# Computed binding of VH/VL variants to a Se/S carrier protein-like domain

The target is a putative Se/S carrier protein-like domain-containing protein from Bacillota.

Target sequence: MINQEELYIIVFESTHHAIAGEKIFKESNYKFDVIPTPREITHSCGLSIRFHKDKLNDVKMKMAEGNILIKGIYEIQKIDKDKIIHQVG

Starting design, an antibody Fv (VH and VL): VH: EVQLQQSGTVLARPGASVKMSCKASGYIDDDDRSHWVKQRPGQGLEWIGTIDPFVDIESYNQKFKGKAKLTAVTSASTAYMEVSSLTNEDSAVYYCTRDNWFPDPYEVYWGQGTSVTVSS VL: DVLMTQTPLSLPVSLGDQASISCRSSQSFLHSLRNSYREWYLQKPGQSPKLLIYKVSNRASGVPDRFSGSGSGTDFTLKISRVEAEDLGVYYCFQGLWDFTFGGGTKLEIK

This is the structural model for those sequences.
């Protein structure tokens, strides 16, 4: 069974920061995916990174150390037929 | 042993629409993204679009915007593509794919293809 | 607008030869990201395509080590160190970050 466990999305202030952030994810050997930024999150870079929630604290630390400006880190939850996006960092 | 089973051959008239399906079985993630790919007889592969049901986002090759519409029913592990206003140029085999999004190991699964023939 | 040029269009070989296939993409504002998301596929006659290489140089599961991928800037290359009969077919390069593009294909065939 493929694990569909909770995932976070990190959203960046600009494309420049998204490029730098993706490089940090690669260099840190994190599992991740590059996705379009959800439409609900405005005033941000159009590209985001999706990663497993177990890496939240590591990712926050790496972004701060690299001076990577982020819009935020978000969780998408499906409750019944509704989708809720809320900020976790 | 993930399998993608695509819907059967379609014979259509110009101007009609066709909706084809791609059902996943096995241990694939229901929220995994799906790609759709066109191949005309004797021609190469052409990306049509991609749908990610986790974030409800679709991305299309500009050539196919307004021509193709991608949807997914995650509870049924099924992706759909509808192609409208059919012409002879739409006669092709249409593949669906699914990929896992944690890329170690990265896996890409392909369906067997759906043949669409548009005759005047 | 990313353009992808794949060369050669046809590559006749003898069994046991080394083969080399190239793709070149145009630059875009996201080219540094796209350069990492490049794949190679093989389509044998009558079959669906199958993944050979992902993220420029990683072999997919079950792919023999005679296949290798490399890349620099907007150029990337697939090499087959010794061609075997089961390697014949059409090879496609593929790249993108949600704006995906296939190359035009290279037919690997016996001389």
């Amino acid at each position: 069974m493929i694990n569909q466990e909770e995932l976070y999305i990190i959203v960046f202030e600009s494309t420049h920061h998204a490029i730098a952030g993706e490089k940090i994810f690669k260099e840190s050997n994190y599992k991740f995916d590059v996705i379009p930024t959800p439409r609900e999150i405005t005033h941000s870079c159009g590209l985001s990174i999706r990663f497993h929630k177990d890496k939240l604290n590591d990712v926050k630390m790496k972004m701060a150390e690299g001076n990577i400006l982020i819009k935020g880190i978000y969780e998408i939850q499906k409750i019944d037929k509704d989708k809720i996006i809320h900020q976790v960092g | 042993e993930v399998q993608l089973q695509q819907s059967g051959t379609v014979l259509a008239r110009p101007g009609a629409s066709v909706k084809m399906s791609c059902k996943a079985s096995g241990y694939i993630d229901d929220d995994d993204r799906s790609h759709w790919v066109k191949q005309r007889p004797g021609q190469g592969l052409e990306w049509i679009g991609t749908i990610d049901p986790f974030v409800d986002i679709e991305s299309y090759n500009q050539k196919f915007k307004g021509k193709a519409k991608l949807t997914a029913v995650t509870s049924a592990s099924t992706a759909y593509m509808e192609v409208s206003s059919l012409t002879n140029e739409d006669s092709a085999v249409y593949y669906c794919t699914r990929d896992n999004w944690f890329p170690d190991p990265y896996e890409v699964y392909w369906g067997q293809g759906t043949s669409v023939t548009v005759s005047s | 607008d990313v353009l992808m040029t794949q060369t050669p269009l046809s590559l006749p070989v003898s069994l046991g030869d080394q083969a080399s296939i190239s793709c070149r993409s145009s630059q875009s504002f996201l080219h540094s990201l796209r350069n990492s998301y490049r794949e190679w596929y093989l389509q044998k006659p009558g079959q669906s395509p199958k993944l050979l290489i992902y993220k420029v140089s990683n072999r997919a599961s079950g792919v023999p080590d005679r296949f290798s991928g490399s890349g620099s800037g907007t150029d990337f290359t697939l090499k087959i160190s010794r061609v075997e009969a089961e390697d014949l077919g059409v090879y496609y390069c593929f790249q993108g970050l949600w704006d995906f593009t296939f190359g035009g294909g290279t037919k690997l065939e016996i001389k």

No laboratory measurements were used; the structures and the binding outcomes below are all computational predictions.

## D30N and F54W in VH, L33I in VL

The complex between the target and the variant with D to N at position 30 and F to W at position 54 in VH, and L to I at position 33 in VL, was predicted to bind about as tightly as the starting design. (Numbering is sequential along each chain.) In CDR-H2, F54 had packed against target L7, I9, R50 and I76; W54 kept these and added Q4, including a hydrogen bond to its backbone. In CDR-L1, I33 kept E22 and added I19. Position 30, in CDR-H1, lacked a stable contact either way. Each substitution kept the character of its contacts, which may be why little changed. The starting design was retained.

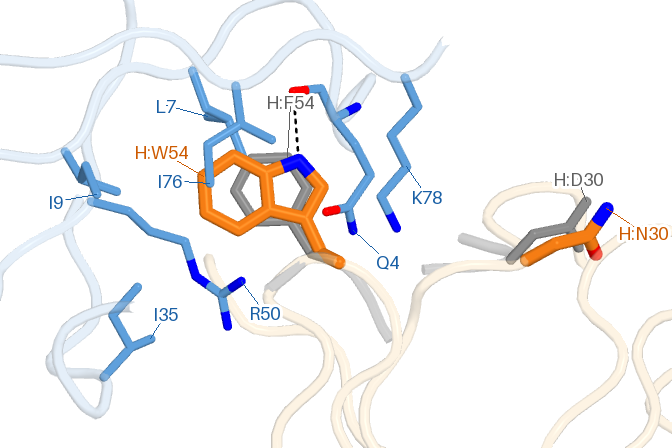
Close-up of F54W and D30N in VH, old side chains gray and new ones orange, with target residues Q4, L7, I9, I35, R50, I76 and K78 in blue. Here and below, any dashes link polar atoms that lie close in one sampled model; a bond that most other predictions lack is treated as absent in the text.

## L33F and R34G in VL

Once L to F at position 33 and R to G at position 34 in VL were introduced, the binder became a far weaker one by prediction. Both positions are in CDR-L1. L33 had packed against target E22, while R34 had no stable contact. The variant could not be placed reliably on the target, so its new contacts are unknown. The larger phenylalanine may have fitted poorly where isoleucine had been accepted, but R34G was not tested separately. The best design so far stayed the same.

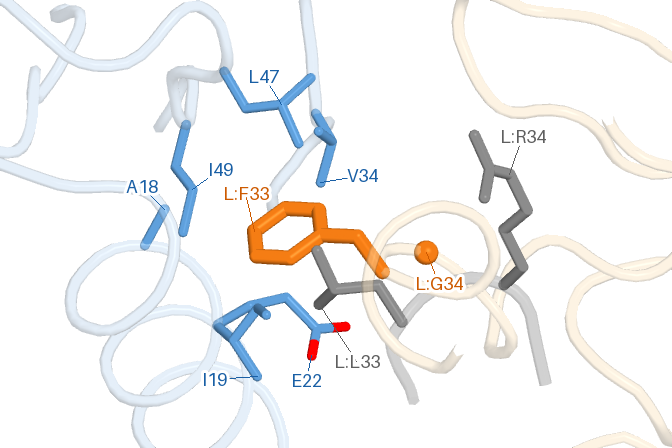
Close-up of L33F and R34G in VL, with target residues A18, I19, E22, V34, L47 and I49.

## Y27R and D31N in VH, Y37L in VL

Within the binder, the changes Y to R at position 27 and D to N at position 31 in VH, and Y to L at position 37 in VL, greatly decreased the predicted affinity for the target. In CDR-H1, D31 had formed a salt bridge with target K78, and Y27 had no stable contact. In CDR-L1, Y37 had hydrogen-bonded to E22. Neither asparagine nor leucine could replace the interaction lost at its position, a possible reason for the decline, although the model gave no dependable placement to confirm it. None of the substitutions was kept.

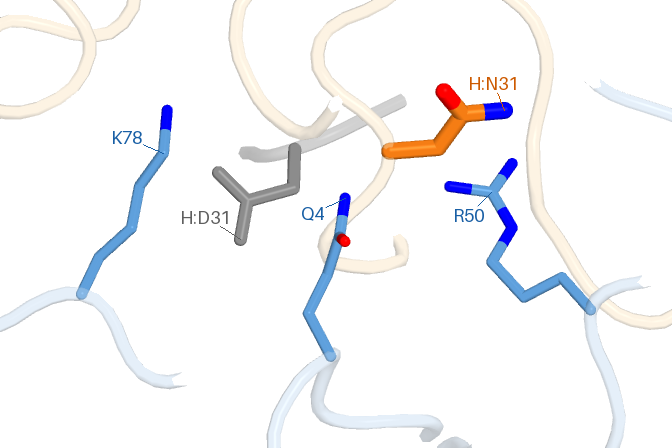
Close-up of D31N in VH, with target residues Q4, R50 and K78.

## I28L, F102A and D104N in VH

Once the variant with I to L at position 28, F to A at position 102 and D to N at position 104 in VH was adopted, the binder was predicted to hold the target far more loosely. F102, in CDR-H3, had packed against target L7, K31 and H52. D104, in the same loop, had only grazed K31, and I28 in CDR-H1 had no stable contact. Alanine removed the aromatic ring at 102, which may have contributed, but the three changes were not separated and the modelled pose was unreliable. The best design so far was unchanged.

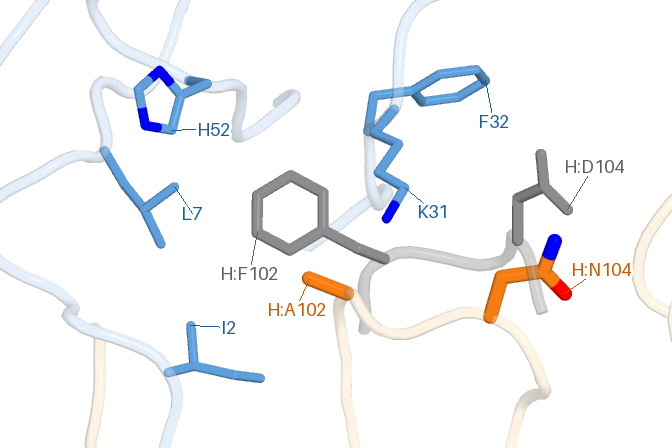
Close-up of F102A and D104N in VH, with target residues I2, L7, K31, F32 and H52.

## D104G in VH, Y37D in VL

Due to D to G at position 104 in VH and Y to D at position 37 in VL, the predicted interaction was severely undermined. D104 had made only a light contact with target K31, whereas Y37 had hydrogen-bonded to E22. Aspartate would bring a second negative charge towards E22. It also lacks tyrosine's aromatic ring, as did the leucine tried at 37 earlier, so loss of the tyrosine is a plausible shared cause. The uncertain pose leaves this open. Both substitutions were dropped.

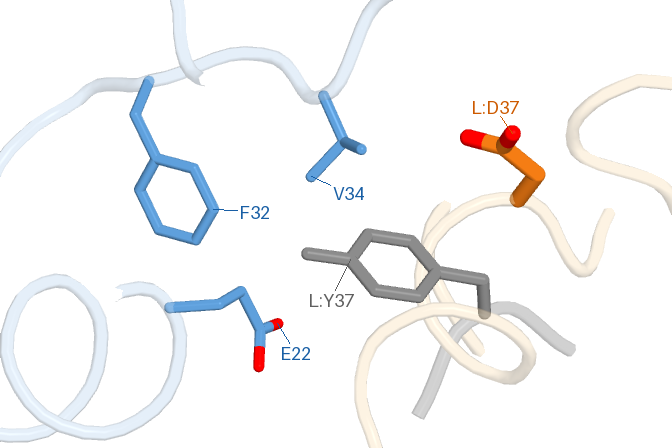
Close-up of Y37D in VL, with target residues E22, F32 and V34.

## F54W and I57T in VH

Predicted binding with F to W at position 54 and I to T at position 57 in VH: worsened. Both residues lie in CDR-H2. W54 retained the contacts of F54 and added target Q4 and I35, while T57 still lay against P36, as I57 had. Elsewhere, VH F102 gained I2, but VH D56 lost its salt bridge with K83. F54W had been tolerated in the first step, so the more polar threonine against P36 is the likelier weakness, though this remains an inference. The best design so far kept F54 and I57.

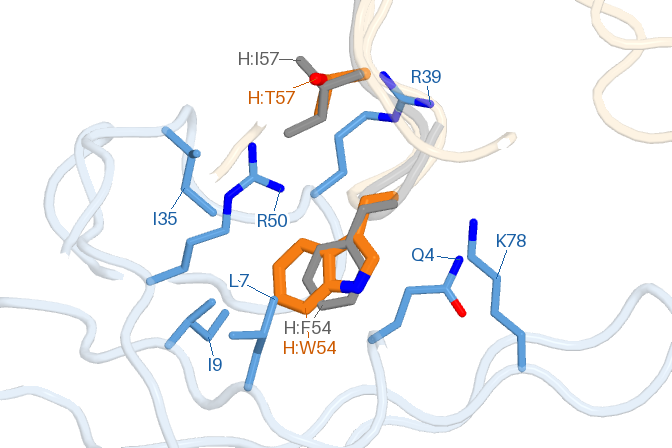
Close-up of F54W and I57T in VH, with target residues Q4, L7, I9, I35, R39, R50 and K78.

## D29S and F102L in VH

The complex between the target and the variant with D to S at position 29 and F to L at position 102 in VH was predicted to bind less tightly than the best design so far. In CDR-H1, D29 had lightly touched target N3 and Q4; S29 touched only Q4. In CDR-H3, F102 had packed against L7, K31 and H52, whereas L102 made only slight contact with I2, L7 and K31. Weaker packing by the smaller, non-aromatic leucine may explain the loss in this version of the loop, but D29S could also have contributed. Neither change was kept.

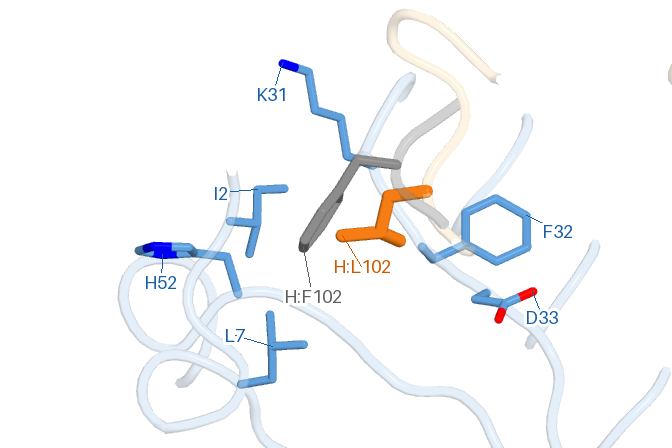
Close-up of F102L in VH, with target residues I2, L7, K31, F32, D33 and H52.

## R33Y and W101D in VH

Once R to Y at position 33 and W to D at position 101 in VH were introduced, the binder became a far weaker one by prediction. R33, in CDR-H1, had lightly touched target D33 and V34. W101, in CDR-H3, had packed against L7, D33 and R50. The pair removed a positive charge and added a negative one near the acidic target D33, so electrostatic repulsion is a reasonable inference. No trustworthy pose was available to test it, and the best design so far stood.

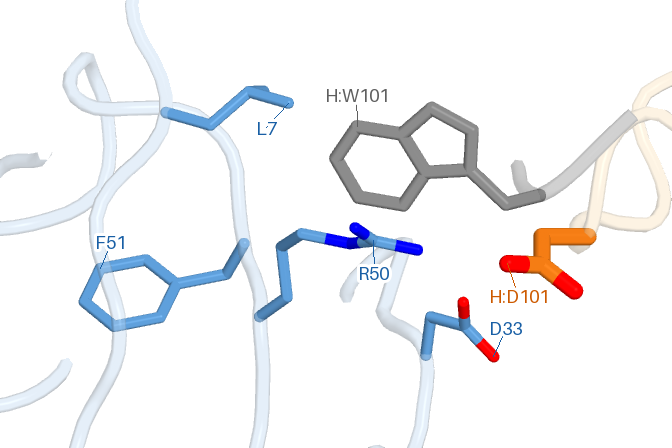
Close-up of W101D in VH, the variant laid onto the earlier design's pose, with target residues L7, D33, R50 and F51.

## D52G, I57F and F102L in VH

Within the binder, the changes D to G at position 52, I to F at position 57 and F to L at position 102 in VH greatly decreased the predicted affinity for the target. In CDR-H2, D52 had formed a salt bridge with target R50 despite lying near the acidic D33, and I57 had packed against P36. In CDR-H3, F102 had covered L7, K31 and H52. Glycine cannot pair with R50, which probably contributed, but the combined changes and poorly defined pose prevent firm attribution. All three were discarded.

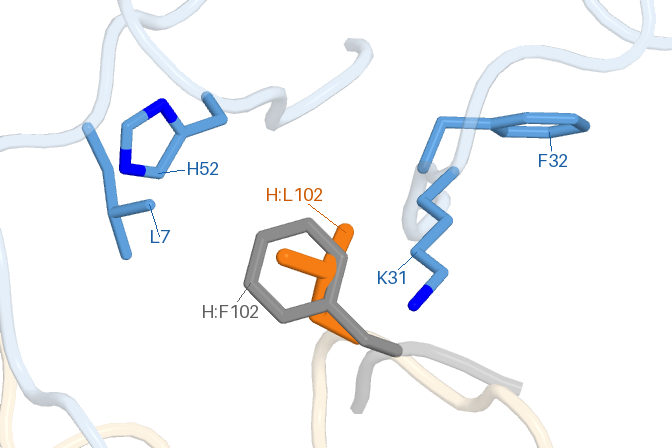
Close-up of F102L in VH, the variant laid onto the earlier design's pose, with target residues L7, K31, F32 and H52.

## L33V and W98L in VL

Once the variant with L to V at position 33 and W to L at position 98 in VL was adopted, the binder was predicted to hold the target about as before. In CDR-L1, V33 kept target E22 and added I19 and V34. In CDR-L3, L98 kept P36 and added L47. VL Y37 exchanged its hydrogen bond to E22 for one to the backbone of V34, against which it also packed, and VL K55 gained a hydrogen bond to the backbone of F32. VH D56 lost its salt bridge with K83. The gains may have offset the losses. The best design so far did not change.

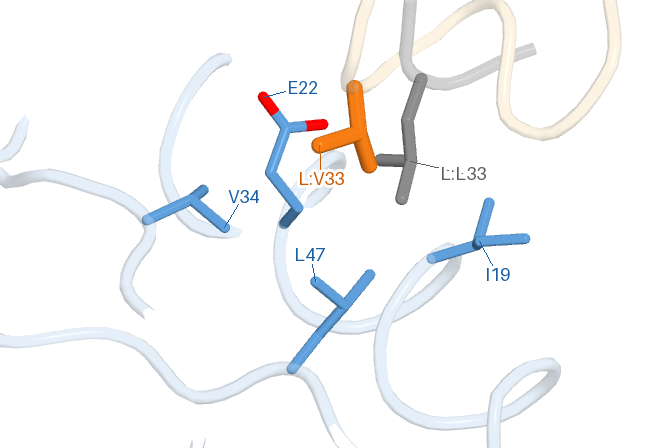
Close-up of L33V in VL, with target residues I19, E22, V34 and L47.

## D29I in VH, Y37K in VL

Due to D to I at position 29 in VH and Y to K at position 37 in VL, the predicted interaction was severely undermined. D29 had made light contact with target N3 and Q4, and Y37 had hydrogen-bonded to E22. Lysine carries a charge opposite to that of E22, yet this did not rescue the variant. Loss of the aromatic tyrosine remains a possible explanation, consistent with the leucine and aspartate variants, though each had accompanying changes. The modelled placement was again too uncertain to show new contacts. Both substitutions were rejected.

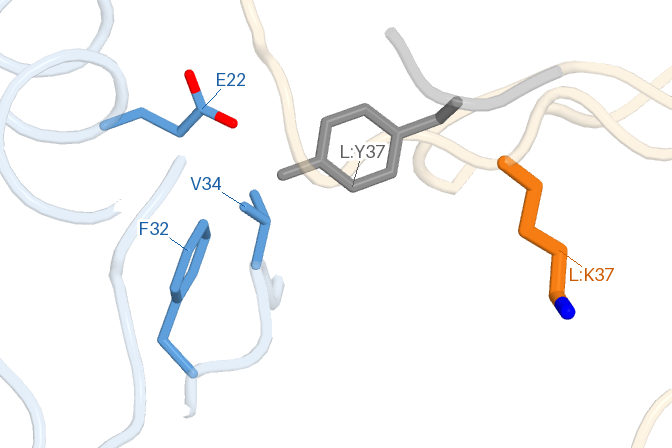
Close-up of Y37K in VL, the variant laid onto the earlier design's pose, with target residues E22, F32 and V34.

## D30N, D31G and F54W in VH

Predicted binding with D to N at position 30, D to G at position 31 and F to W at position 54 in VH: improved. In CDR-H1, the backbone of N30 gained a hydrogen bond to target R50. G31 gave up the salt bridge of D31 with K78 and only brushed R50. In CDR-H2, W54 kept the contacts of F54 and added Q4. VH R33 now formed a salt bridge with target D33, though it also sat near the positively charged R50. That new charge pairing may have helped, but the three effects were not isolated. All three substitutions were carried forward.

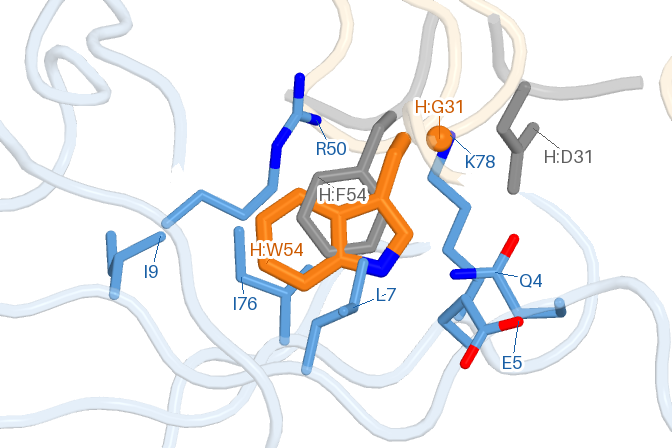
Close-up of F54W and D31G in VH, with target residues Q4, E5, L7, I9, R50, I76 and K78.

## N30H in VH, L97M in VL

The complex between the target and the variant with N to H at position 30 in VH and L to M at position 97 in VL was predicted to bind less tightly than the best design so far. In CDR-H1, H30 packed against target L7 but lost the backbone hydrogen bond of N30 to R50. In CDR-L3, M97 kept V34 and added L47. VH D29 gained a salt bridge with K31, while VH R33 lost its salt bridge with D33 and VL W98 lost I35. The lost polar contacts around CDR-H1 may have outweighed the gains. N30 and L97 were retained.

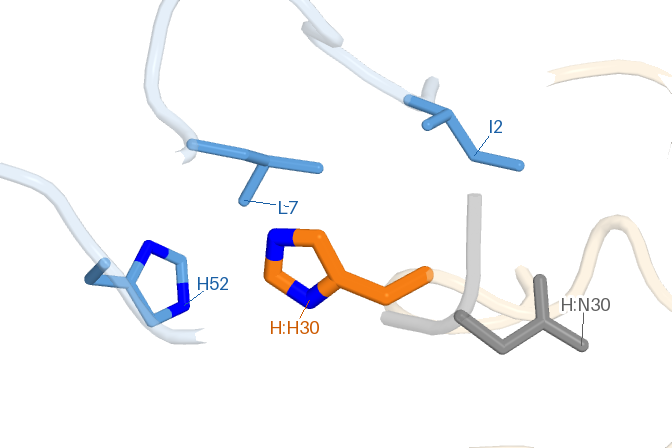
Close-up of N30H in VH, with target residues I2, L7 and H52.

## D56F, F102Y and P103F in VH

Once D to F at position 56, F to Y at position 102 and P to F at position 103 in VH were introduced, the binder became a far weaker one by prediction. In the best design so far, D56 in CDR-H2 formed salt bridges with target K78 and K83. In CDR-H3, F102 only skimmed Y30, K31 and F32, while P103 packed against K31. Phenylalanine at 56 cannot pair with the two lysines, a likely contributor, though no reliable pose separated it from the other changes. None was carried forward.

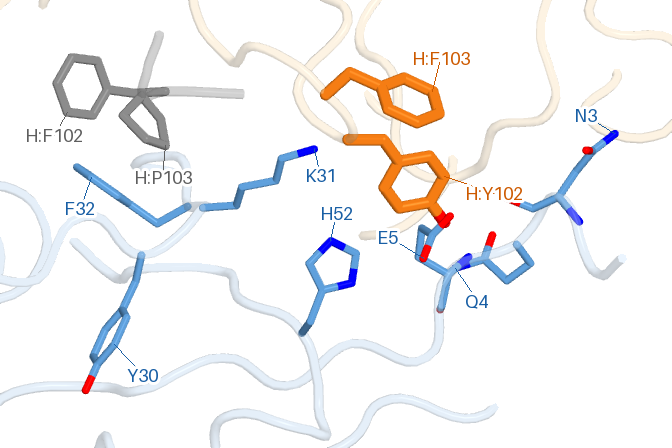
Close-up of F102Y and P103F in VH, the variant laid onto the earlier design's pose, with target residues N3, Q4, E5, Y30, K31, F32 and H52.

## W101P and F102P in VH

Within the binder, the changes W to P at position 101 and F to P at position 102 in VH increased the predicted affinity for the target. Both lie in CDR-H3. W101 had packed against target L7, K31, F32, D33 and R50; P101 kept only F32 and D33. P102 touched Y30, K31 and F32 as lightly as F102 had. VH N100 gained a hydrogen bond to K31, and VL W98 exchanged a hydrogen bond to the V34 backbone for packing against V34. The contacts do not fully explain the gain; proline's restricted backbone may have steadied the loop. Both prolines were carried forward.

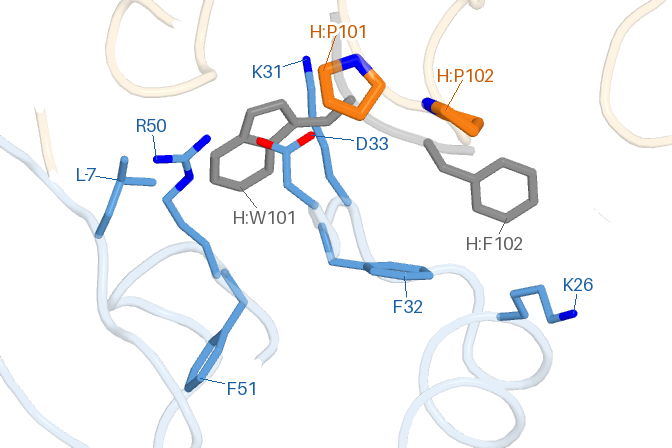
Close-up of W101P and F102P in VH, with target residues L7, K26, K31, F32, D33, R50 and F51.

## P102F and E107T in VH

Once the variant with P to F at position 102 and E to T at position 107 in VH was adopted, the binder was predicted to hold the target more loosely. Beside P101, F102 packed broadly against target L7, K31, F32, D33, R50 and F51. Position 107, also in CDR-H3, had no stable contact before or after. VL W98 regained its hydrogen bond to the V34 backbone, but the N30 backbone lost its bond to R50 and N100 lost its bond to K31. Those polar losses may have outweighed the added packing. P102 and E107 were kept.

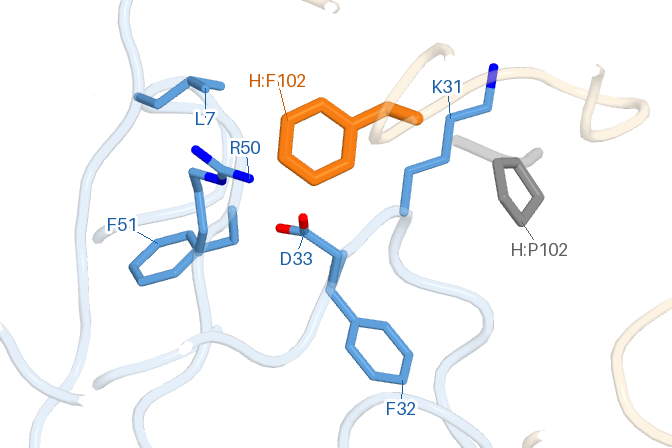
Close-up of P102F in VH, the old binder laid onto the new pose, with target residues L7, K31, F32, D33, R50 and F51.

## S34F and P102F in VH, W98Q in VL

Due to S to F at position 34 and P to F at position 102 in VH, and W to Q at position 98 in VL, the predicted interaction was severely undermined. F102 again packed against target L7, K31, F32, D33, R50 and F51, while position 34 in CDR-H1 had no stable contact either way. In CDR-L3, W98 had packed against V34, I35 and P36; Q98 only lightly touched P36, G46 and L47. The hydrogen bonds of N30 to R50 and N100 to K31 disappeared, as did P103's packing against N29. Polar glutamine may suit this nonpolar patch poorly, but its effect was not isolated. The best design so far was left intact.

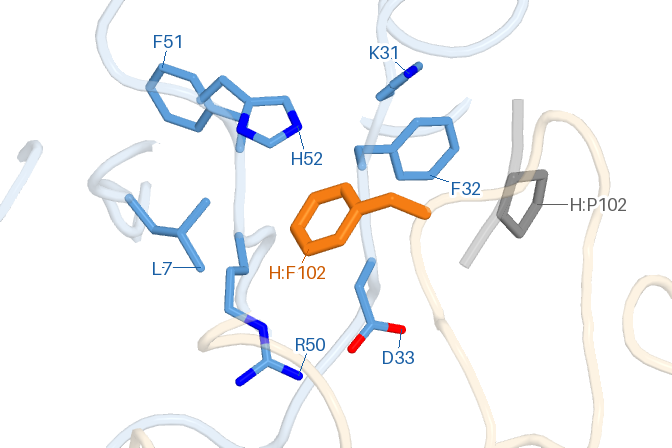
Close-up of P102F in VH, the old binder laid onto the new pose, with target residues L7, K31, F32, D33, R50, F51 and H52.

## Overall best design

The overall best design carried D30N, D31G, F54W, W101P and F102P in VH, with VL unchanged. It was predicted to bind better than the starting design, with moderate confidence in its modelled interface.

Final design (VH and VL): VH: EVQLQQSGTVLARPGASVKMSCKASGYIDNGDRSHWVKQRPGQGLEWIGTIDPWVDIESYNQKFKGKAKLTAVTSASTAYMEVSSLTNEDSAVYYCTRDNPPPDPYEVYWGQGTSVTVSS VL: DVLMTQTPLSLPVSLGDQASISCRSSQSFLHSLRNSYREWYLQKPGQSPKLLIYKVSNRASGVPDRFSGSGSGTDFTLKISRVEAEDLGVYYCFQGLWDFTFGGGTKLEIK

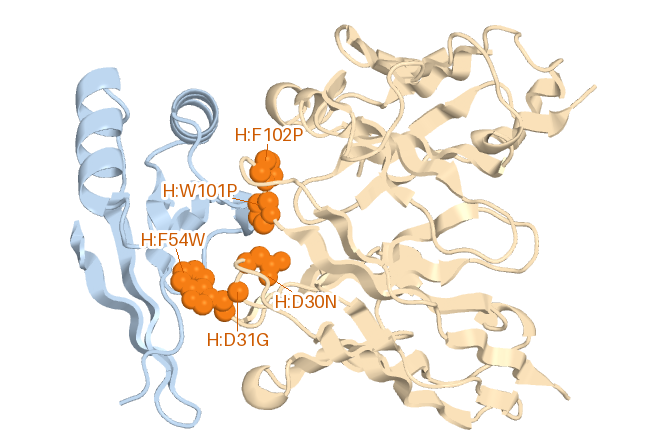
The whole final complex, with the target pale blue, the binder pale orange and the side chains that differ from the start shown as orange spheres.

## What this target wants from a binder

The predictions favor acidic side chains in CDR-H2 facing the target's basic residues: D52 towards R50, and D56 towards K78 and K83. They also favor R33 in CDR-H1 opposite target D33. Removing any of these accompanied a large predicted loss, though always alongside other changes.

Between the charges, position 54 calls for a large aromatic side chain over L7, I9, R50 and I76. Tryptophan was accepted, but its own benefit was not isolated. Position 57 favors a nonpolar side chain of isoleucine's size against P36; threonine and phenylalanine both appeared in weaker variants.

In VL, position 37 favors tyrosine near E22, since leucine, aspartate and lysine all accompanied large losses. Position 33 tolerated isoleucine and valine, whereas phenylalanine appeared in a much weaker variant. Position 98 favors a nonpolar side chain near P36: leucine was tolerated alongside L33V, while glutamine coincided with a large loss.

In CDR-H3, the predictions favor the paired prolines at 101 and 102 with N100 reaching K31. Restoring phenylalanine at 102 added packing but accompanied weaker predicted binding. The variants to avoid are those that place acid near target D33, remove acids facing its lysines and R50, or gain packing at the expense of the surrounding polar contacts.